# Side-chain changes in a minibinder against a bacterial DUF4143 domain

A phenylalanine projects from a helix of the target, a bacterial DUF4143 domain-containing protein, amid a nonpolar strip bordered by aspartates. A 93-residue minibinder covers this strip with its first and fourth helices. All structures and effects on binding described here come from computation, not experiment.

Target sequence: MAALGLGPDDLLADLNTFGLLFETMCVRDLRVYADSLQGNVYHYRDKNGLECDAVVHLRNGSYGLVEIKLGGDRLIEEGAQTLLRLARKIDVTKMKVPSFLMVLTGTSKYAFRREDGVLVVPVGCLKD

Starting binder: SGYESFMLRFISEVEKLIKKKADKSLKKVAKKHGKDSKKYKKLKKEIDNVMKSDLYQVYVKSDGDFEKFFKLFLKMFLKKTKKIRIFEKKALN

Predicted complex (target, then binder):
């Protein structure tokens, strides 16, 4: 990247902008999907720094945690570990266990379930 | 398909973002040198050339390989934003 004449701060800003745009569009598609199931999508952040890209609430009271990643094995693994950490920090005396943990990504061609139970779902599968 | 619809919309949004960055650069140069200046006219021509590169062709070349698409698309996005910054810096000097 330095060979392209970009400064480190410029490169980081552009990467963040690209990722945020992808995330914003994924959340829009999640809202359409959730709406078809008579549910809602929220961004979650609490005072303790627990944060989730999207929380999908369904009418039946169940919910899922979603992390959005551009793709590639490393980013998908990172997203899965974040979701597992978030799930462990949920106060089960006050909230149900999440019904699903999902990494929403641009690079996977098909949806699959990891050995740890985290779903990996390509963004294109939301409209089928 | 939902994939194609998403990717076409994503390409469109990225093009809007690049255009917004280019317009901001043109405004800066117009403030400093004026819209009739040689500096402004040169920058506008350079930006027009950056905007001619077709991000959709990256999508077509990827032929359904999602990882290939995102790698090439990100690379082209970074290349375009870099060119705009270089051209702006030259025009402001």
């Amino acid at each position: 990247m330095a060979a392209l004449g970009l400064g480190p701060d410029d490169l980081l800003a552009d990467l963040n902008t690209f990722g945020l745009l992808f995330e914003t569009m994924c959340v829009r598609d999640l809202r359409v999907y959730a709406d078809s199931l008579q549910g809602n999508v929220y961004h979650y952040r609490d005072k303790n720094g627990l944060e989730c890209d999207a929380v999908v609430h369904l009418r039946n009271g169940s919910y899922g945690l979603v992390e959005i990643k551009l793709g590639g094995d490393r980013l998908i693994e990172e997203g899965a570990q974040t979701l597992l950490r978030l799930a462990r920090k949920i106060d089960v005396t006050k909230m149900k266990v999440p019904s699903f943990l999902m990494v929403l990504t641009g690079t996977s061609k098909y949806a699959f379930r990891r050995e740890d139970g985290v779903l990996v779902v390509p963004v294109g599968c939301l409209k089928d | 398909s939902g994939y194609e619809s998403f990717m076409l919309r994503f390409i469109s949004e990225v093009e809007k973002l690049i255009k917004k960055k280019a317009d901001k650069s043109l405004k800066k140069v117009a403030k400093k040198h004026g819209k009739d200046s040689k500096k402004y006219k040169k920058l506008k021509k350079e930006i027009d050339n950056v905007m001619k590169s077709d991000l959709y062709q990256v999508y077509v070349k990827s032929d359904g390989d999602f990882e290939k698409f995102f790698k090439l698309f990100l690379k082209m996005f970074l290349k375009k934003t870099k060119k705009i910054r270089i051209f702006e810096k030259k025009a402001l000097n």

That phenylalanine is target F18, which initially meets binder F10, F73, L74 and F77. Nearby, binder F70 touches target F22, while binder R9, K21 and R85 form salt bridges with the bordering aspartates. Each variant is compared with the parent sequence, the best design so far. Changes always refer to the binder.

## 1. F6N and T81K

In the first helix, binder F6 rests against target F22, M25, C26 and V123. In the fourth, T81 hydrogen-bonds to target D14. Binding with F6N and T81K is predicted to worsen greatly, and the parent sequence stays. The variant has no reliable placement on the target. Asparagine may cover the nonpolar patch poorly, but the changes cannot be separated.

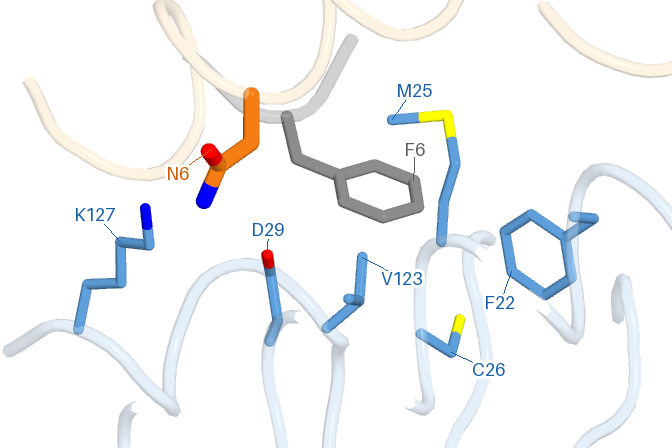
F6N, with the variant laid onto the earlier pose near target F22, M25, C26 and V123, shows the old side chain in gray, the new in orange and target residues in blue. These views use one predicted model apiece and draw its polar contacts as dashes; the discussion ignores those that don't recur across predictions.

## 2. F6I and F77H

F6I removes the same ring, while F77H replaces one lying against target D14 and F18. Checked in silico, the pair looks like a large downgrade and is dropped. Again the complex cannot be modelled with confidence, so contacts offer no explanation. Isoleucine's shape or histidine's polarity could be responsible.

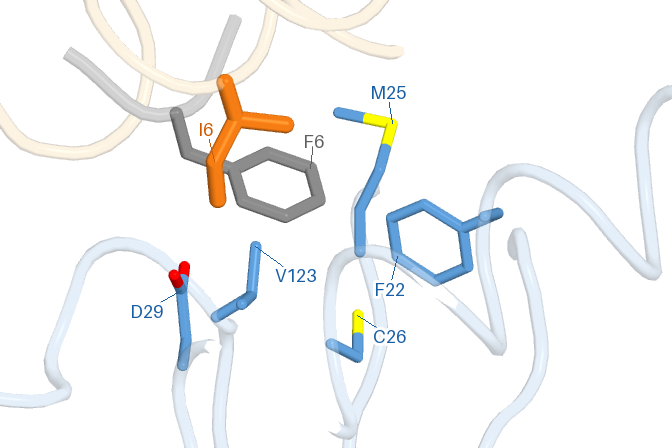
F6I is shown with target F22, M25, C26 and V123.

## 3. F6K and F73I

F6K puts a positive charge in place of the ring on the target's M25 patch, and F73I shrinks a residue touching target F18. With these changes, the binder is predicted to hold the target more tightly, and the variant becomes the parent sequence.

K6 forms salt bridges with target D29 and D128, while binder R9 loses its bridge to D29. I73 still reaches target F18. Lysine's long, charged side chain plausibly trades nonpolar contact for the neighboring acids, although the gain may belong to I73.

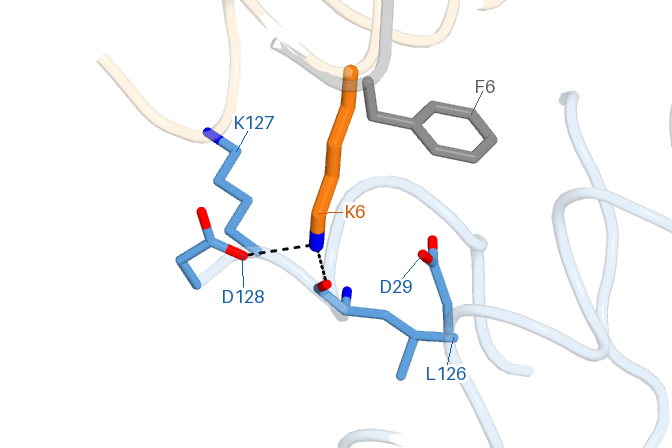
F6K appears with target D29, L126, K127 and D128, the old binder laid onto the new pose.

## 4. F66D and K89V

Binder F66 now lies against target G106, V123 and G124, and K89 against target L4. Computed binding with F66D and K89V holds about level, so neither is kept. D66 hydrogen-bonds to the backbone of target G124, and V89 only grazes L4. Glycines leave their backbone accessible, so a polar contact may substitute for the ring here.

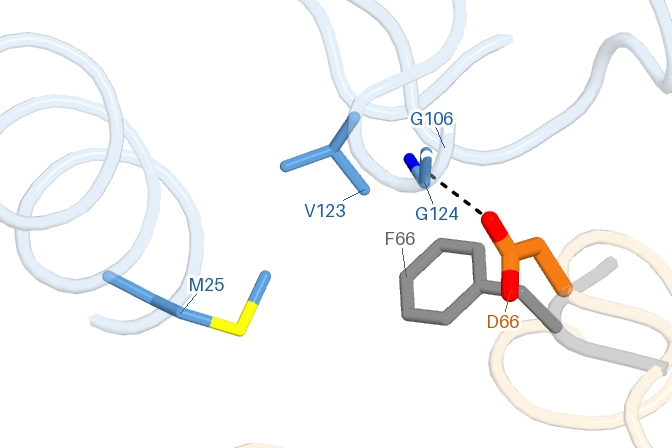
F66D is shown with target M25, G106, V123 and G124.

## 5. K6F and F66S

K6F gives up the salt bridges to target D29 and D128, and F66S removes the ring beside target G106, V123 and G124. In silico, this looks like an upgrade, and both changes enter the parent sequence.

The binder shifts position. F6 regains target F22, M25, C26 and V123, binder R9 recovers its bridge to target D29, and S66 hydrogen-bonds to the backbone of target G106 and T107. A small hydroxyl-bearing residue probably suits this loop, though its contribution is entangled with the restored ring.

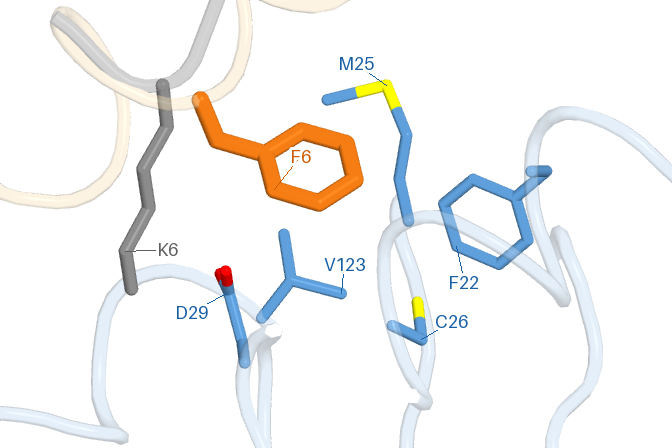
K6F appears with target F22, M25, C26 and V123, the old binder laid onto the new pose.

## 6. I73N and F77L

Binder I73 and F77 both touch target F18, and F77 also meets target D14. With I73N and F77L, the modelled binder holds the target more loosely, and the parent sequence is unchanged. N73 makes no lasting contact, L77 reaches only F18, and binder S66 loses its bond to target G106. Thinner nonpolar cover around F18 may outweigh the contacts gained elsewhere.

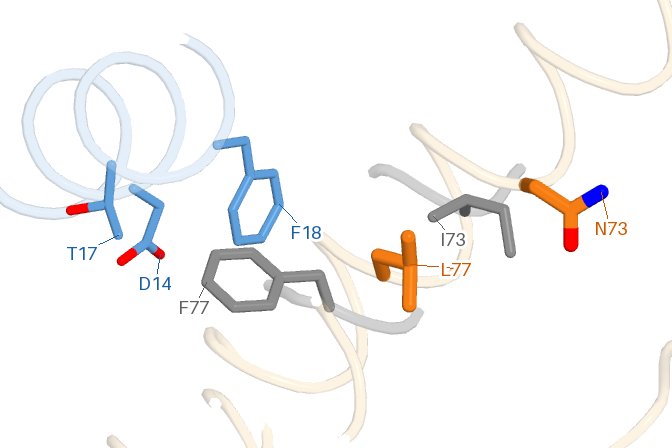
F77L and I73N are shown with target D14, T17 and F18.

## 7. F6H and S66Q

F6H alters the ring on the target's M25 patch, and S66Q lengthens the residue bonded to the target's G106 loop. Predicted binding worsens, and both are discarded.

H6 turns to target D29 and L126, hydrogen-bonding to the former, while binder R9 and E13 lose target M25. Q66 bonds to the backbone of target T105, G106 and G124. These polar contacts apparently fail to repay the loss of cover over M25.

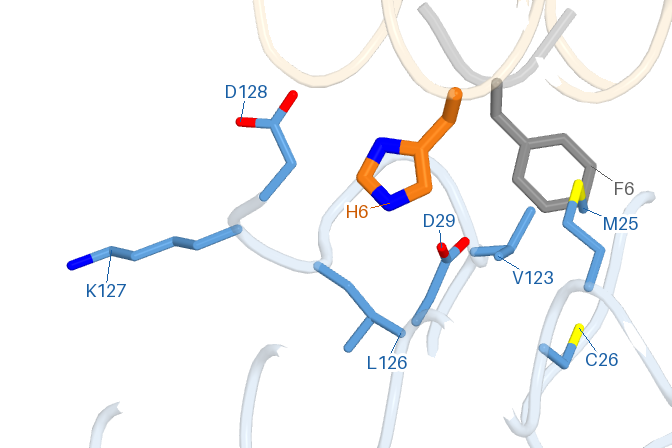
F6H is shown with target M25, D29, V123 and L126.

## 8. Y3M and F77M

Binder Y3 only brushes target V123 and G124, whereas F77 sits against target D14 and F18. Checked computationally, Y3M with F77M looks like an upgrade and becomes the parent sequence. M3 settles against target G106, V123 and G124, and M77 keeps both earlier partners. Flexible methionine may fit where tyrosine's rigid ring does not, but neither change is tested alone.

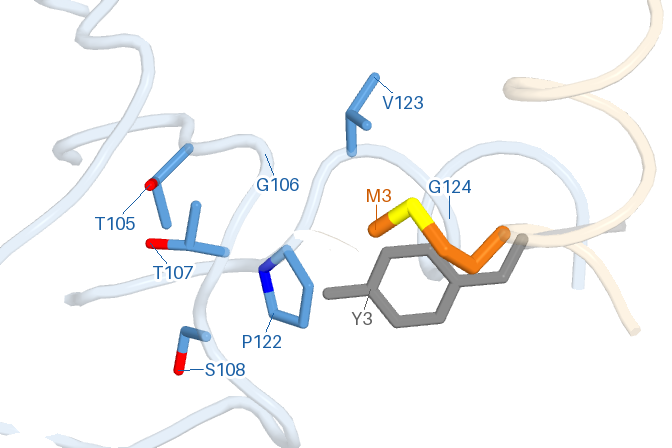
Y3M is shown with target G106, P122, V123 and G124.

## 9. L74Q and T81L

Binder L74 touches target L15 and F18, and T81 hydrogen-bonds to target D14. With L74Q and T81L, the binder is expected to bind much as the parent sequence does, and neither is adopted. Q74 keeps both contacts, presumably through its methylene groups, and binder L78 gains target L15. L81 touches D14 without a hydrogen bond, suggesting that the bond is dispensable.

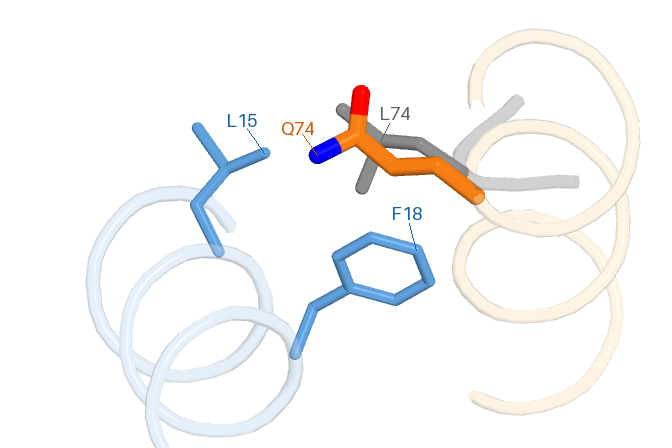
L74Q is shown with target L15 and F18.

## 10. A22G and L74Q

A22G alters a first-helix residue with no stable target contact, while L74Q again replaces the leucine against target L15 and F18. Predicted binding holds, and the parent sequence stays. G22 remains off the interface and Q74 keeps leucine's partners, which probably explains the lack of effect.

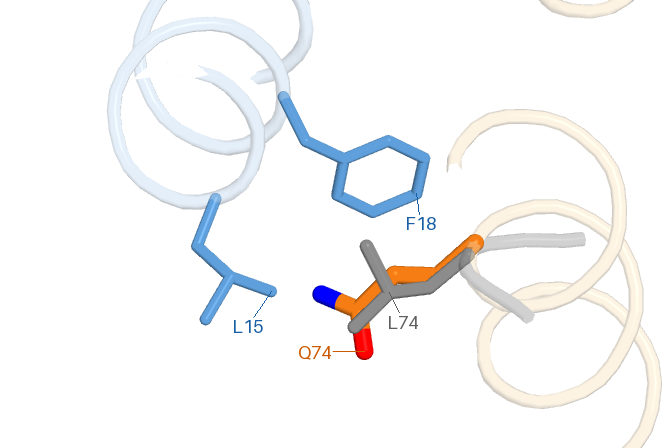
L74Q appears beside target L15 and F18.

## 11. L17K and L74Q

Binder L17 touches target T17, and L17K accompanies L74Q at the target's L15 and F18. In silico, the pair looks like an even trade and is not kept. K17 reaches target T17 and L21, while binder E13 loses L21, and Q74 retains its contacts. Lysine's hydrocarbon stem seems able to stand in for leucine.

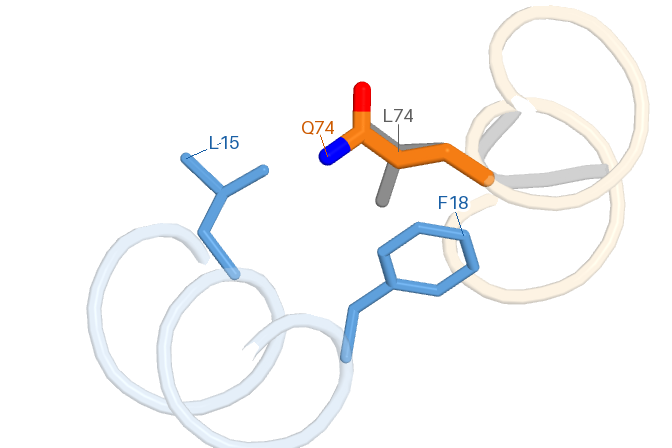
Target L15 and F18 are drawn with L74Q.

## 12. L74Q and L78V

L78V shortens a side chain against target L11 and D14, alongside L74Q at target L15 and F18. The variant is modelled to bind about as tightly as the parent sequence, which is retained. Q74 again preserves its contacts, but V78 only skims target L11, D14 and L15. Close contact at position 78 therefore appears to add little.

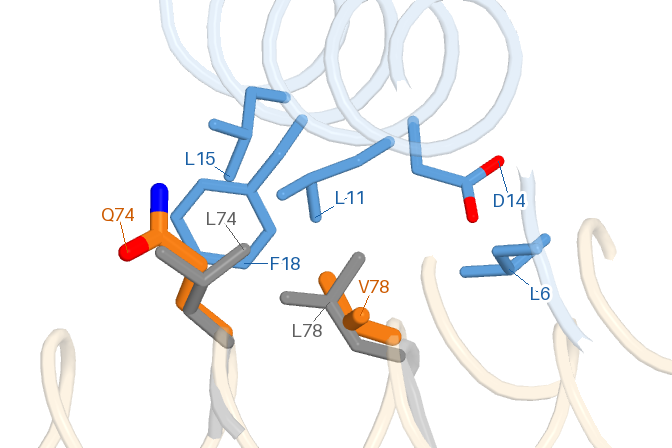
L78V and L74Q are shown with target L11, D14, L15 and F18.

## 13. T81H and R85H

Binder T81 hydrogen-bonds to target D14, and R85 forms salt bridges with target D10 and D14. Binding with T81H and R85H is predicted to hold, and neither is carried forward. H81 keeps the hydrogen bond, while H85 gives up the bridges and touches target L6. Salt bridges at an interface's edge compete with water, which may explain their small apparent value.

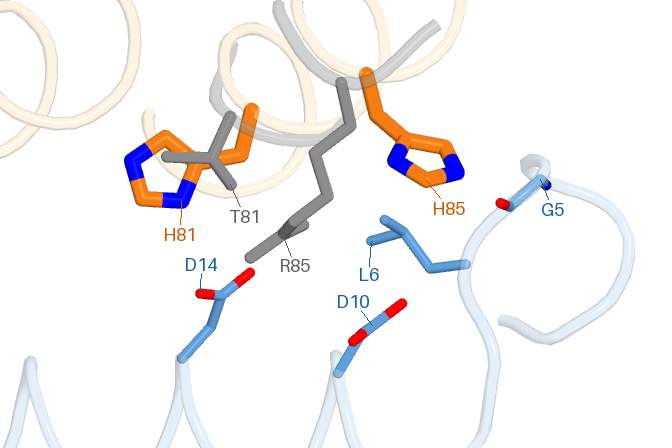
R85H and T81H are shown with target L6, D10 and D14.

## 14. F6V and V14T

Binder F6 spans target F22, M25, C26 and V123, while binder V14 grazes target L21. Checked in silico, F6V with V14T looks like a downgrade and is set aside. V6 reaches only M25 and V123, and T14 still just grazes L21. Binder R9 and E13 also lose M25. Valine is probably too short to cover the patch, and unlike lysine it cannot pair with the nearby acids.

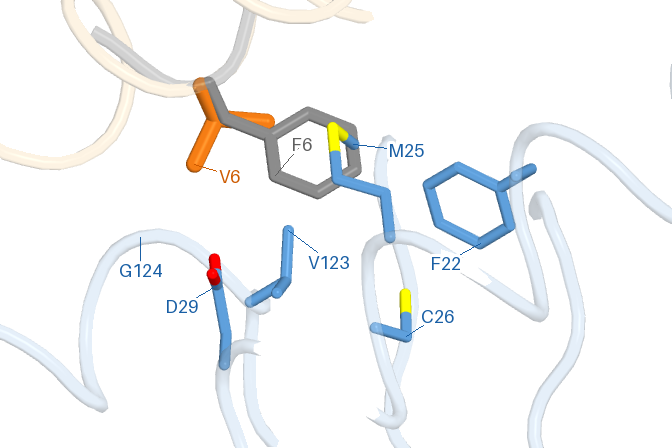
F6V is shown with target F22, M25, C26 and V123.

## 15. I73Y and L74T

Binder I73 and L74 both meet target F18, and L74 also meets target L15. With I73Y and L74T, the binder is predicted to hold the target far more loosely, and the parent sequence stands.

Y73 makes no persistent contact, and T74 keeps only F18. Binder E13 loses a salt bridge to target R28, and M77 loses target D14. Tyrosine may fit poorly, or threonine may lack the reach of leucine and glutamine.

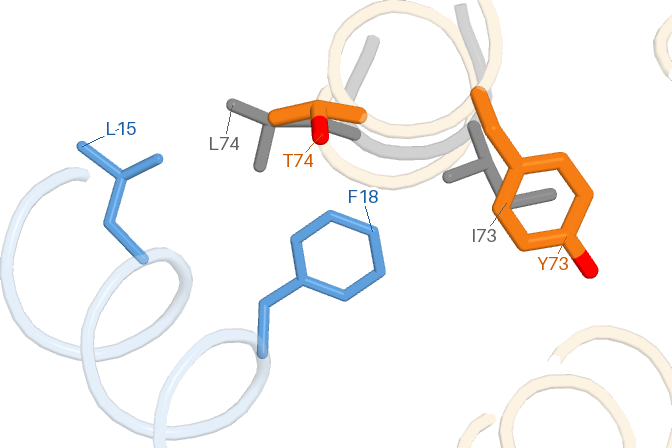
L74T and I73Y are shown with target L15 and F18.

## 16. M77Y and I86L

Binder M77 lies against target D14 and F18, while I86 has no regular target contact. Computed binding with M77Y and I86L holds, and neither is adopted. Y77 keeps both partners and hydrogen-bonds to D14's backbone, while L86 stays off the interface. The loss of binder E13's bridge to target R28 may offset the new bond.

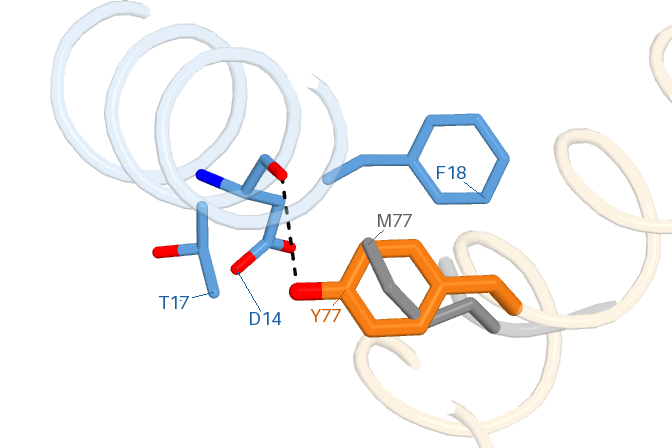
M77Y is shown with target D14, T17 and F18.

## The resulting design

The best design is variant 8, carrying Y3M, F66S, F73I and F77M. Its interface is confidently modelled, and its predicted binding is far better than that of the starting binder.

Final binder: SGMESFMLRFISEVEKLIKKKADKSLKKVAKKHGKDSKKYKKLKKEIDNVMKSDLYQVYVKSDGDSEKFFKLILKMMLKKTKKIRIFEKKALN

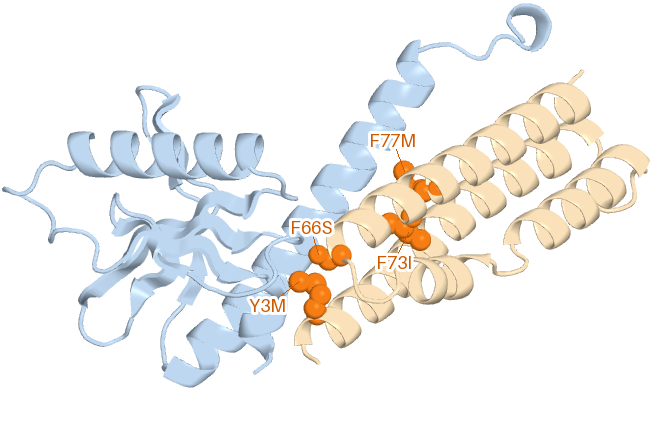
The final complex shows the target in pale blue and the binder in pale orange, with side chains that differ from the start as orange spheres.

## What the target asks of a binder

The predictions favor nonpolar cover from target F18 to M25, though paired changes make individual assignments tentative. Binder position 6 is best served by phenylalanine. Lysine offers an alternative through salt bridges, whereas asparagine, isoleucine, histidine and valine appear only in variants predicted to bind less well. Binder F10 and F70 also contact this strip but are never varied.

Around target F18, the models favor isoleucine at binder position 73, leucine or glutamine at 74, and methionine or tyrosine at 77. They caution against asparagine or tyrosine at 73, threonine at 74, and histidine or leucine at 77. Near target G106 and V123, they favor methionine at binder position 3 and a small backbone-bonding residue such as serine at 66.

Binder positions 17, 78, 81 and 85 appear more tolerant, although lysine at 81 remains suspect. Above all, the predictions favor keeping close contact with target F18 and the M25 patch over adding hydrogen bonds around them.